# Side-chain swaps in a minibinder for a Flavobacterium STAS/SEC14 protein

The target was a STAS/SEC14 domain-containing protein from Flavobacterium, possibly a single domain of it.

Target sequence: MNLDGQMKLGKSTQNIQLIKGDFTPSEALEVVMALLDQKINFHQKQRLQKWELDHKTDSKEIDDRIKALEEDKQVVKNFLNTAQDLQSNITINGLLEIALVASHS

Starting binder sequence: GDEDEEEEEEDEIVEKILDALSKRVSEFAERLEKAKNNKGLDAKELAKEIKELLSWLQDFALVLNRYSGFKLEIRLLI

A model of the two together, with the target as the first chain:
Amino acid sequence: MNLDGQMKLGKSTQNIQLIKGDFTPSEALEVVMALLDQKINFHQKQRLQKWELDHKTDSKEIDDRIKALEEDKQVVKNFLNTAQDLQSNITINGLLEIALVASHS
Amino acid sequence: GDEDEEEEEEDEIVEKILDALSKRVSEFAERLEKAKNNKGLDAKELAKEIKELLSWLQDFALVLNRYSGFKLEIRLLI
């Protein structure tokens, strides 16, 4: 039965609420910095893995994403310092999207 | 035929892997939400647990991508 013909045109994807809620600025700083650090770490590991497979791999796209994430960390720090001064709570909606695709079928 | 069975088996394997990963992440997120609501979970502890989960998931993805016929893509949206 070809009930899921559309799945063959796309990849299988799951969206998981990793974190959702209200935080103080201090709490949000800890959580968001950890999330951004892991995004950077993942790109760094991808870059290393690609380089191991092919030492001539161009990593500029990955490097640019890492740079943008480092800049995002500073933007978030500044935003949360301002929110601390205003005694504002911070809403975080952290969504984890994972997808698995067969590479050789 | 065997082609339909093989293709269905591949989709089934992909779905099982994805379901297992999403279940693990969902159980983690549910535990954190419960702890935050009931006990005021320390943000440093929350950050540490998130880091451990994501590190594990990233390592699993790198192994799967390198040594299998599957590619696990992970996107974290904030």

All structures and binding outcomes described here were predicted by computer, and none was measured.

## Leu57 to Asn

In the first step, swapping Leu57 to Asn weakened the binder's predicted affinity. The leucine, in the binder's second helix, had only grazed the target's Leu96, yet with asparagine the complex could not be modelled reliably. The leucine may have supported a hydrophobic core in which a polar amide would lack partners. The starting design remained the parent sequence.

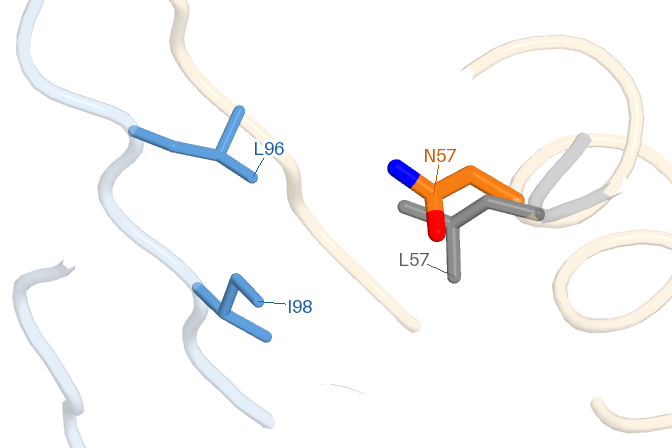
Leu57 to Asn beside the target's Leu96 and Ile98, with the old side chain gray, the new one orange and target residues blue. Here and below, any dashes link polar atoms that lie close in one sampled model; a bond that most other predictions lack is treated as absent in the text.

## Glu73 to Leu

Put simply, Glu73 to Leu left the binder predicted to hold on about as before. Both residues, on the binder's strand, made a backbone hydrogen bond to the target's Ala99, an interaction that needs no particular side chain. Leucine added packing against the target's Val101, but the binder's Leu18 and Ile74 lost touch with the target's Ile98, perhaps offsetting the gain. The swap was not kept.

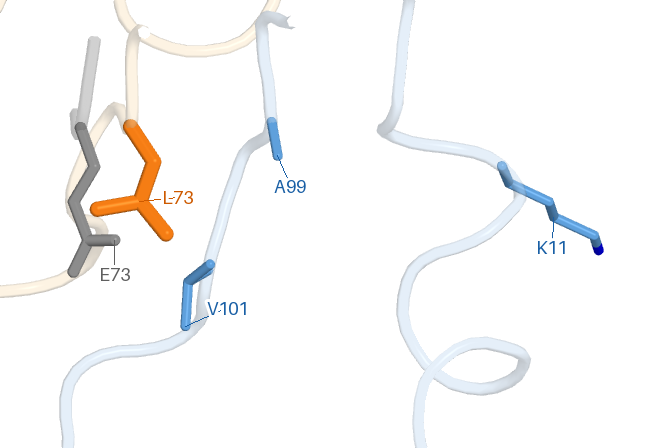
Glu73 to Leu with the target's Lys11, Ala99 and Val101.

## Leu18 to Lys and Ser22 to His

Introducing Leu18 to Lys and Ser22 to His held modelled binding roughly steady. From the binder's first helix, Leu18 had rested on the target's Ser12, Gln14 and Ile98, and Ser22 on its Gln14 and Ile16. The replacements merely brushed Ser12 and Gln14, respectively. The binder's Leu57 and Leu72 now reached the target's Ile98, which may have compensated. The parent sequence stood.

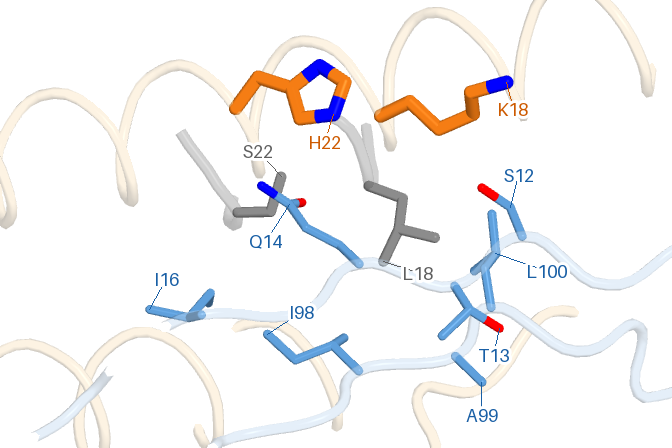
Leu18 to Lys and Ser22 to His near the target's Ser12, Gln14, Ile16 and Ile98.

## Val25 to Thr, Lys36 to Ile and Leu72 to Trp

With Val25 to Thr, Lys36 to Ile and Leu72 to Trp, predicted affinity decreased, and the swaps were dropped. Val25 had packed against the target's Ile16 and Leu96, Lys36 had hydrogen-bonded to the backbone of its Asp22, and Leu72 had leaned on its Leu100. No dependable binding arrangement emerged. A hydroxyl in a nonpolar patch, a lost hydrogen-bond donor or an oversized ring could each have contributed.

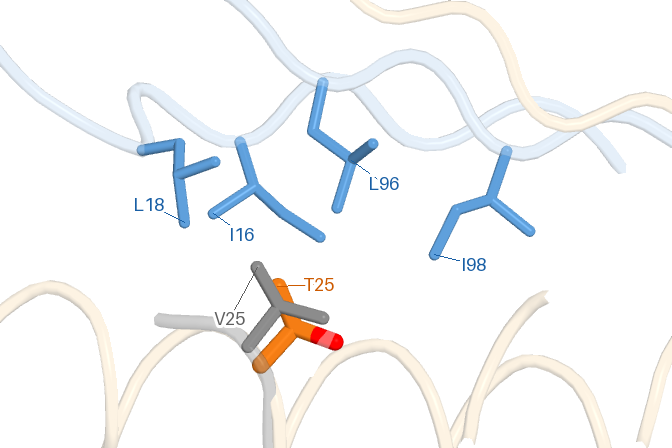
Val25 to Thr with the target's Ile16, Leu18, Leu96 and Ile98.

## Glu10 to Gln and Ser55 to Ala

Given Glu10 to Gln and Ser55 to Ala, expected binding was essentially unaltered. Glu10, in the first helix, had skimmed the target's Ala102, and glutamine made no lasting contact. In the second helix, Ser55 had lightly touched the target's Gln38 and Lys45, and alanine only Gln38. Both positions appeared peripheral, and neither swap was retained.

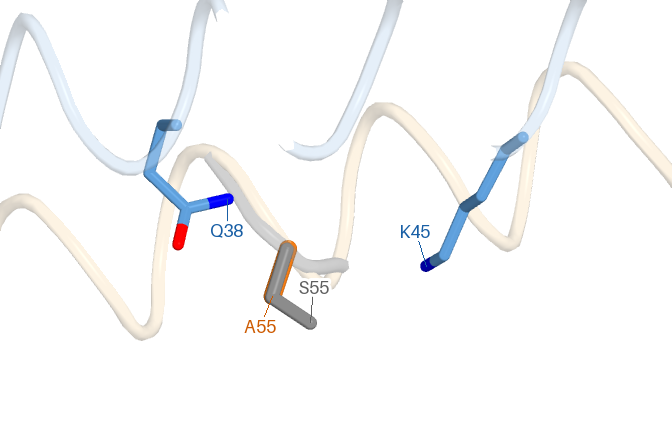
Ser55 to Ala with the target's Gln38 and Lys45.

## Ile17 to Val, Leu21 to Ala and Ala43 to Tyr

Ile17 to Val, Leu21 to Ala and Ala43 to Tyr amounted to a predicted impairment. Ile17 and Leu21 had covered the target's Leu100 and Ile98, while Ala43 had sat against its Glu27 and Glu30. The variant could not be placed on the target with confidence and was discarded. The smaller residues may have left gaps, or tyrosine may have crowded a spot where a methyl group fitted.

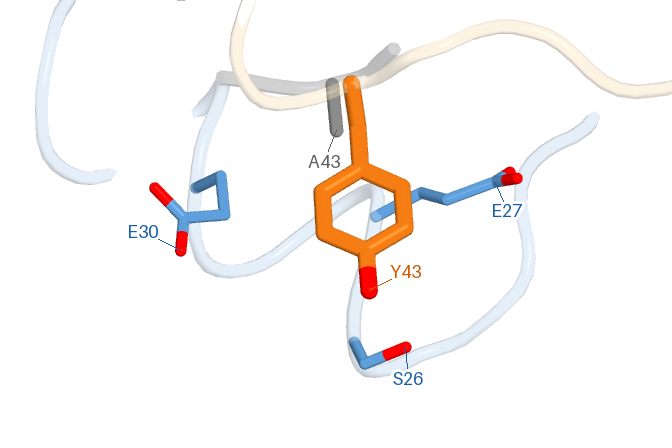
Ala43 to Tyr with the target's Ser26, Glu27 and Glu30.

## Leu21 to Lys, Leu72 to Lys and Arg75 to Phe

Swapping Leu21 to Lys, Leu72 to Lys and Arg75 to Phe weakened computed affinity. The leucines had lain on the target's Ile98 and Leu100, and Arg75 had bound its Glu97 through both the backbone and a salt bridge. Again no trustworthy complex was obtained. Charges on a hydrophobic surface and the loss of an ion pair were both plausible causes. The parent sequence was unchanged.

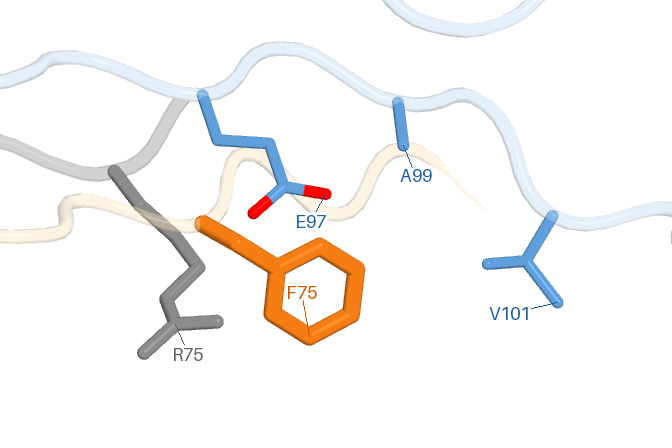
Arg75 to Phe with the target's Glu97, Ala99 and Val101.

## Ser22 to Asn and Leu77 to Pro

Ser22 to Asn and Leu77 to Pro together made the binder stick more tightly in the prediction. Where serine had simply packed, Asn22 hydrogen-bonded to the target's Gln14. Leu77, in the binder's tail, had packed on the target's Leu95 and hydrogen-bonded to its backbone. Proline, which has no backbone NH, gave up that bond but nestled against the target's Leu18, Gly94 and Leu95. Either the new polar contact or a stiffer, better-seated tail could have been responsible. This variant became the parent sequence.

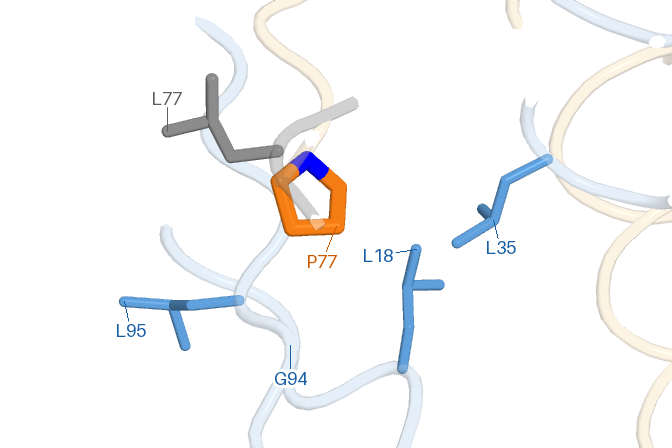
Leu77 to Pro with the target's Leu18, Leu35, Gly94 and Leu95.

## Gly69 to Pro

When Gly69 to Pro was introduced, modelled binding tightened. This position, in the loop leading into the binder's strand, kept its backbone hydrogen bond to the target's Ser103, and the binder's neighboring Phe70 gained packing on the target's Leu9. Glycine is very flexible and proline constrained, so the swap probably helped hold the loop in a shape suited to binding. It was carried forward.

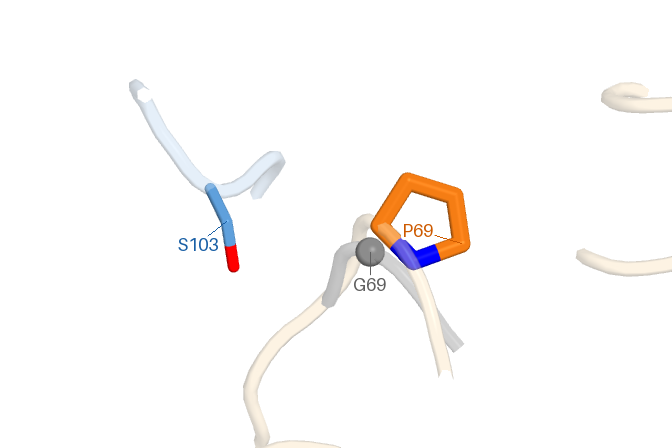
Gly69 to Pro with the target's Ser103.

## Ile78 to Lys

With Ile78 to Lys, predicted affinity fell sharply. The binder's terminal isoleucine had packed on the target's Leu35 and Leu36 and made a backbone hydrogen bond to its Lys39. Lysine kept only a glancing contact with Lys39, and the binder's Ile50 also left the target's Leu35. A positive charge seemed poorly suited to a leucine patch bordered by another lysine. Ile78 stayed in the parent sequence.

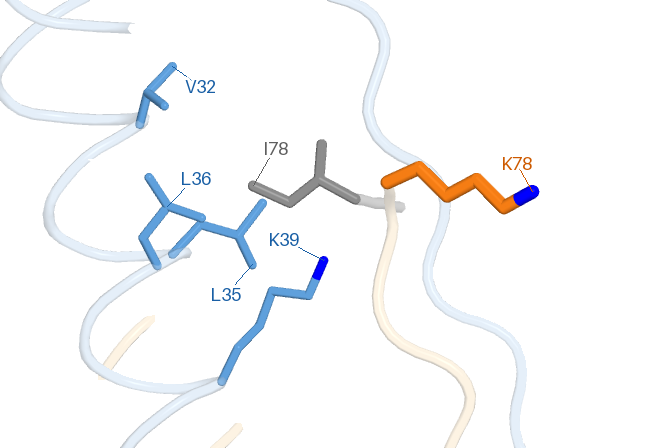
Ile78 to Lys with the target's Val32, Leu35, Leu36 and Lys39.

## Leu46 to His, Lys51 to Leu and Arg66 to Glu

Given Leu46 to His, Lys51 to Leu and Arg66 to Glu, all in the second helix, expected binding was diminished. Leu46 had packed on the target's Phe23 and Val31, whereas histidine shifted to its Ile19 and hydrogen-bonded to the backbone of its Leu18. Leu51 preserved the contacts with the target's Ala34 and Gln38, and position 66 moved from the target's Gln49 to its Leu53. Lost hydrophobic packing or the charge reversal may have been the cost. None was kept.

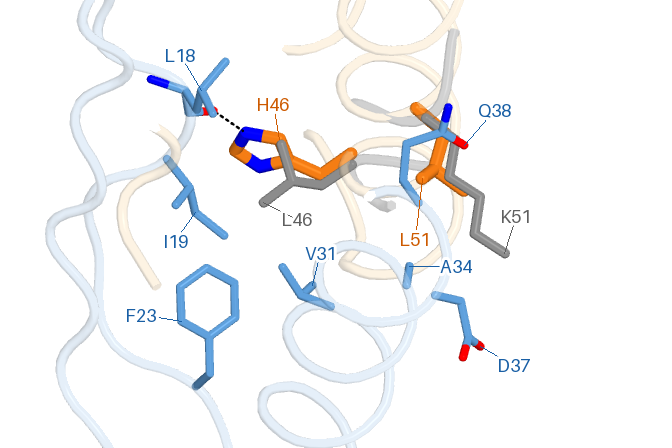
Leu46 to His and Lys51 to Leu near the target's Leu18, Ile19, Phe23, Val31, Ala34 and Gln38.

## Phe28 to Pro and Ala29 to Val

Phe28 to Pro with Ala29 to Val was a predicted setback. The phenylalanine had covered the target's Ile16 and Leu18, but proline made no stable contact. Val29 reached the target's Ile16, which alanine had not. That was probably a poor exchange for an aromatic ring, and proline may also have distorted the first helix. The pair was set aside.

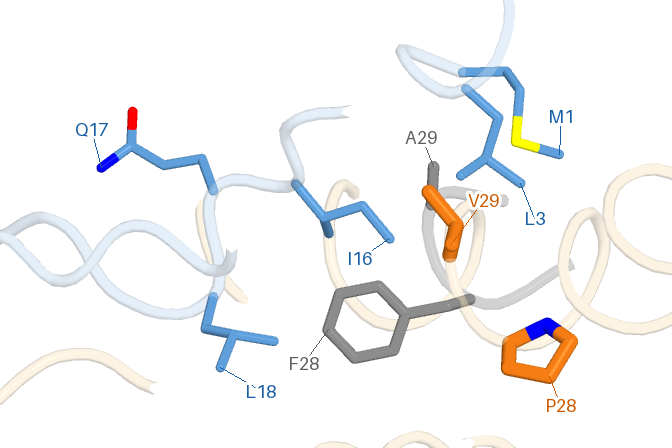
Phe28 to Pro and Ala29 to Val near the target's Ile16, Gln17 and Leu18.

## Leu32 to Ala, Leu62 to Phe and Pro77 to Ser

Swapping Leu32 to Ala, Leu62 to Phe and Pro77 to Ser lowered predicted affinity. Position 32 lost a faint contact with the target's Leu18. Leu62 had fitted among the target's Phe42, Lys45, Gln46 and Gln49, while phenylalanine reached only Gln49. Ser77 restored the backbone bond to the target's Leu95 but surrendered proline's packing. The recovered bond apparently could not make up for the combined losses, and the parent sequence stood.

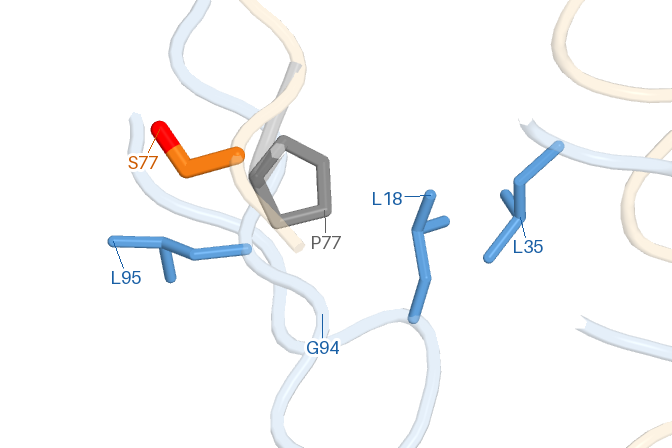
Pro77 to Ser with the target's Leu18, Leu35, Gly94 and Leu95.

## Leu41 to Ile, Leu76 to Thr and Ile78 to Met

Put simply, Leu41 to Ile, Leu76 to Thr and Ile78 to Met gave a binder predicted to grip more tightly. Loop position 41 had no persistent target contact in either form. Thr76 touched the target's Leu35 as well as the Lys39 that leucine had met. Met78 traded the target's Leu36 for Val32, keeping the Leu35 packing and the backbone bond to Lys39. A compact residue and a flexible hydrophobic one may have seated the tail better, though no swap was tested alone. All three entered the parent sequence.

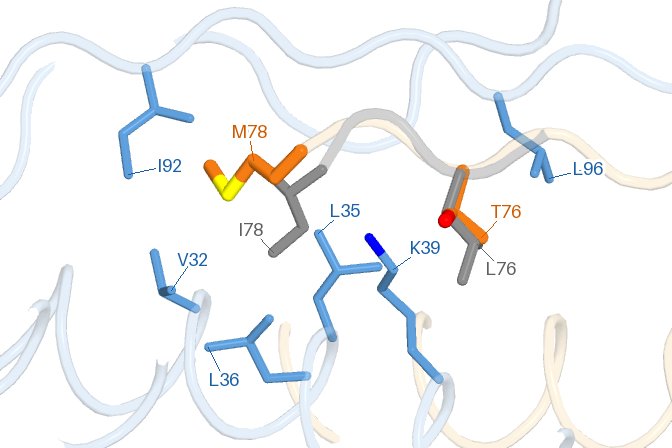
Leu76 to Thr and Ile78 to Met near the target's Val32, Leu35, Leu36 and Lys39.

## Asn65 to Asp, Ser68 to Thr and Lys71 to Ser

Introducing Asn65 to Asp, Ser68 to Thr and Lys71 to Ser left modelled binding about level. Asp65 lost asparagine's hydrogen bond to the target's Gln49, and loop position 68 remained out of contact. Ser71 kept the backbone bond to the target's Val101 but exchanged packing there for a hydrogen bond to its Ser103. Gains and losses may have cancelled, and the swaps were not adopted.

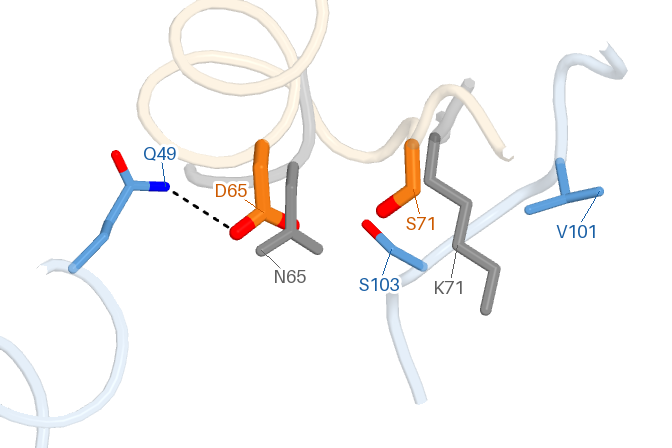
Lys71 to Ser and Asn65 to Asp with the target's Gln49, Val101 and Ser103.

## Leu54 to Phe, Arg66 to Asn and Glu73 to Asp

With Leu54 to Phe, Arg66 to Asn and Glu73 to Asp, computed affinity dropped steeply. Phe54 added the target's Leu35 to leucine's contacts with Gln38 and Leu96. Asn66 lost arginine's salt bridge to the target's Glu52, and Asp73 no longer packed on its Val101. The binder's Asp59 and Gln58 also lost their links to the target's Lys45 and Gln38 backbone, respectively, hinting that the larger ring had displaced the second helix. The variant was discarded.

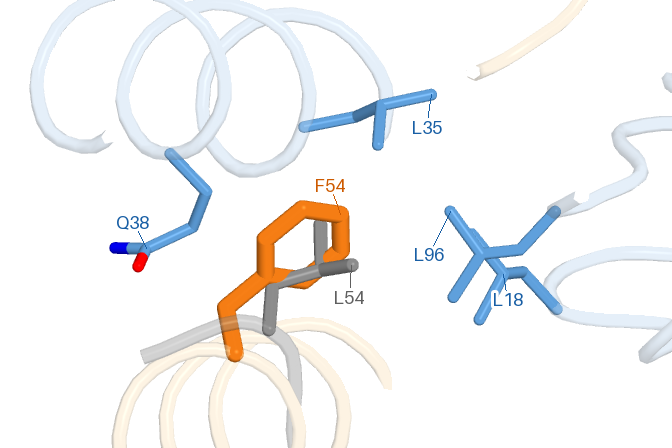
Leu54 to Phe with the target's Leu18, Leu35, Gln38 and Leu96.

## Lys71 to Ser

Given Lys71 to Ser alone, expected binding was little altered. Serine again kept the backbone bond to the target's Val101, shed the packing there and hydrogen-bonded to its Ser103. This suggested an even trade at a position held mainly by its backbone. The parent sequence kept lysine.

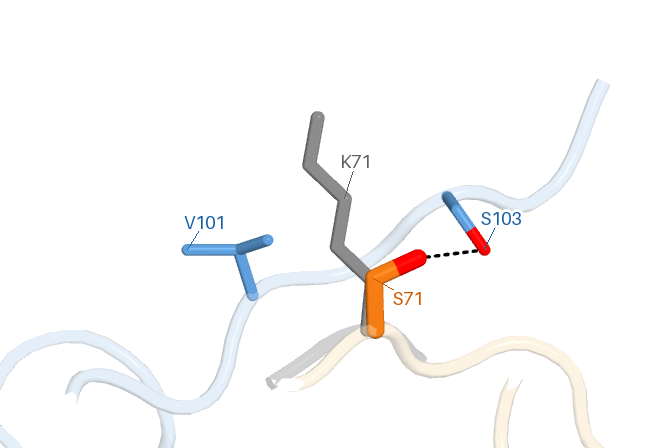
Lys71 to Ser with the target's Val101 and Ser103.

## Gly1 to Ser, Ser55 to Ala and Glu73 to Ile

Gly1 to Ser, Ser55 to Ala and Glu73 to Ile made no real predicted difference and were not kept. The binder's first residue stayed out of contact, and Ala55 again just grazed the target's Gln38. Ile73 matched glutamate's backbone bond to the target's Ala99 and its packing on Val101. As with leucine earlier, a hydrophobic side chain there seemed tolerated but unrewarded.

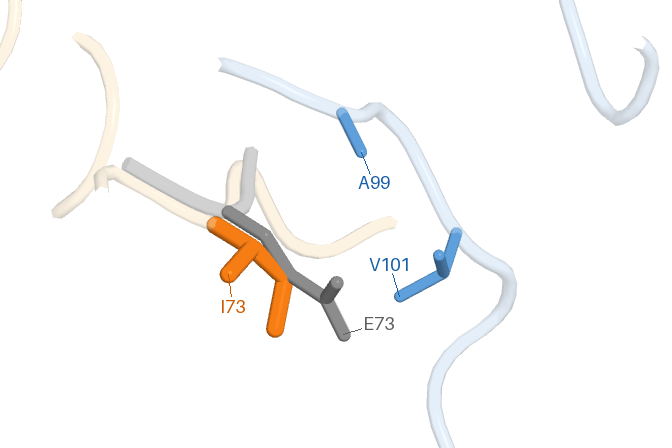
Glu73 to Ile with the target's Ala99 and Val101.

## Thr76 to Trp

Swapping Thr76 to Trp greatly weakened predicted affinity. Threonine had touched the target's Leu35 and Lys39, and tryptophan extended this to Gln38, Phe42 and Leu96. However, the binder's Leu62 lost its hold on the target's Gln46 and Gln49. The bulky ring probably wedged the second helix away, gaining local contact at the expense of the overall fit. Threonine was retained.

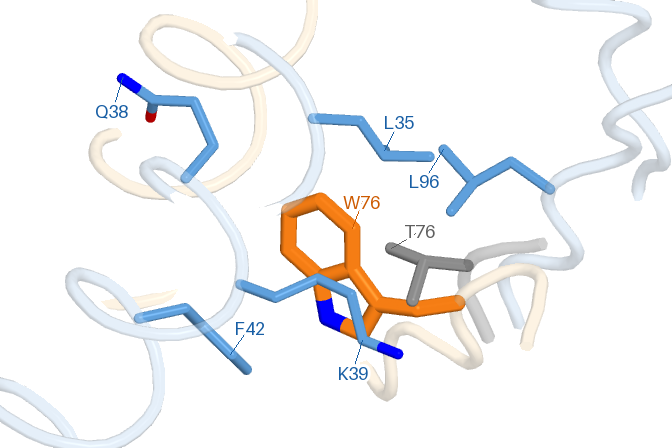
Thr76 to Trp with the target's Leu35, Gln38, Lys39, Phe42 and Leu96.

## What the target favored

The best design combined Ser22 to Asn, Leu41 to Ile, Gly69 to Pro, Leu76 to Thr, Pro in place of Leu77, and Ile78 to Met. It was predicted to bind far better than the starting design, with a confidently modelled interface.

Final binder sequence: GDEDEEEEEEDEIVEKILDALNKRVSEFAERLEKAKNNKGIDAKELAKEIKELLSWLQDFALVLNRYSPFKLEIRTPM

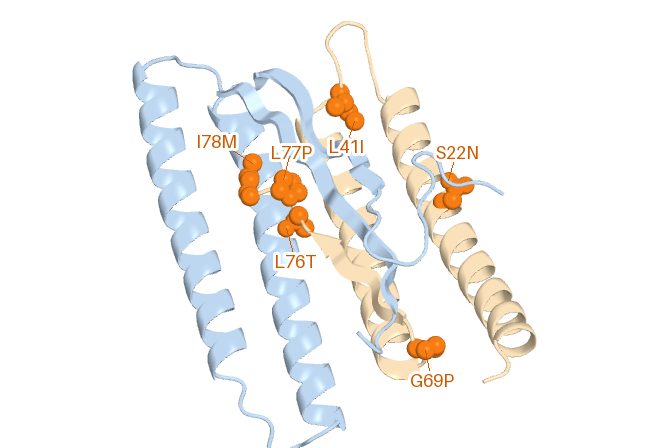
The final complex, with the target pale blue, the binder pale orange and side chains that differ from the start as orange spheres.

The predictions favored a binder strand paired with the target's Glu97 to Ser103 through backbone bonds from positions 69, 71, 73 and 75. Proline suited position 69, while 71 and 73 tolerated some side-chain variety. In the tail, they favored a compact residue at 76, proline at 77 and a hydrophobic residue at 78, gathered around the target's Leu35.

Along the binder's helices, the favored design kept hydrophobic side chains: Ile17 on the target's Leu100, Val25 and Phe28 on its Ile16, Leu46 on its Phe23 and Val31, and Leu62 beside its Phe42. The binder's Asp59 and Arg66 complemented the target's Lys45 and Glu52, although their individual worth was never isolated.

The clearest predicted liabilities were tryptophan at binder position 76, lysine at 78 and asparagine at 57. Larger rings at 54 or 62 and proline at 28 were also suspect, but appeared only alongside other swaps. Overall, the predictions favored a constrained loop and a snug tail that left the second helix seated on the target.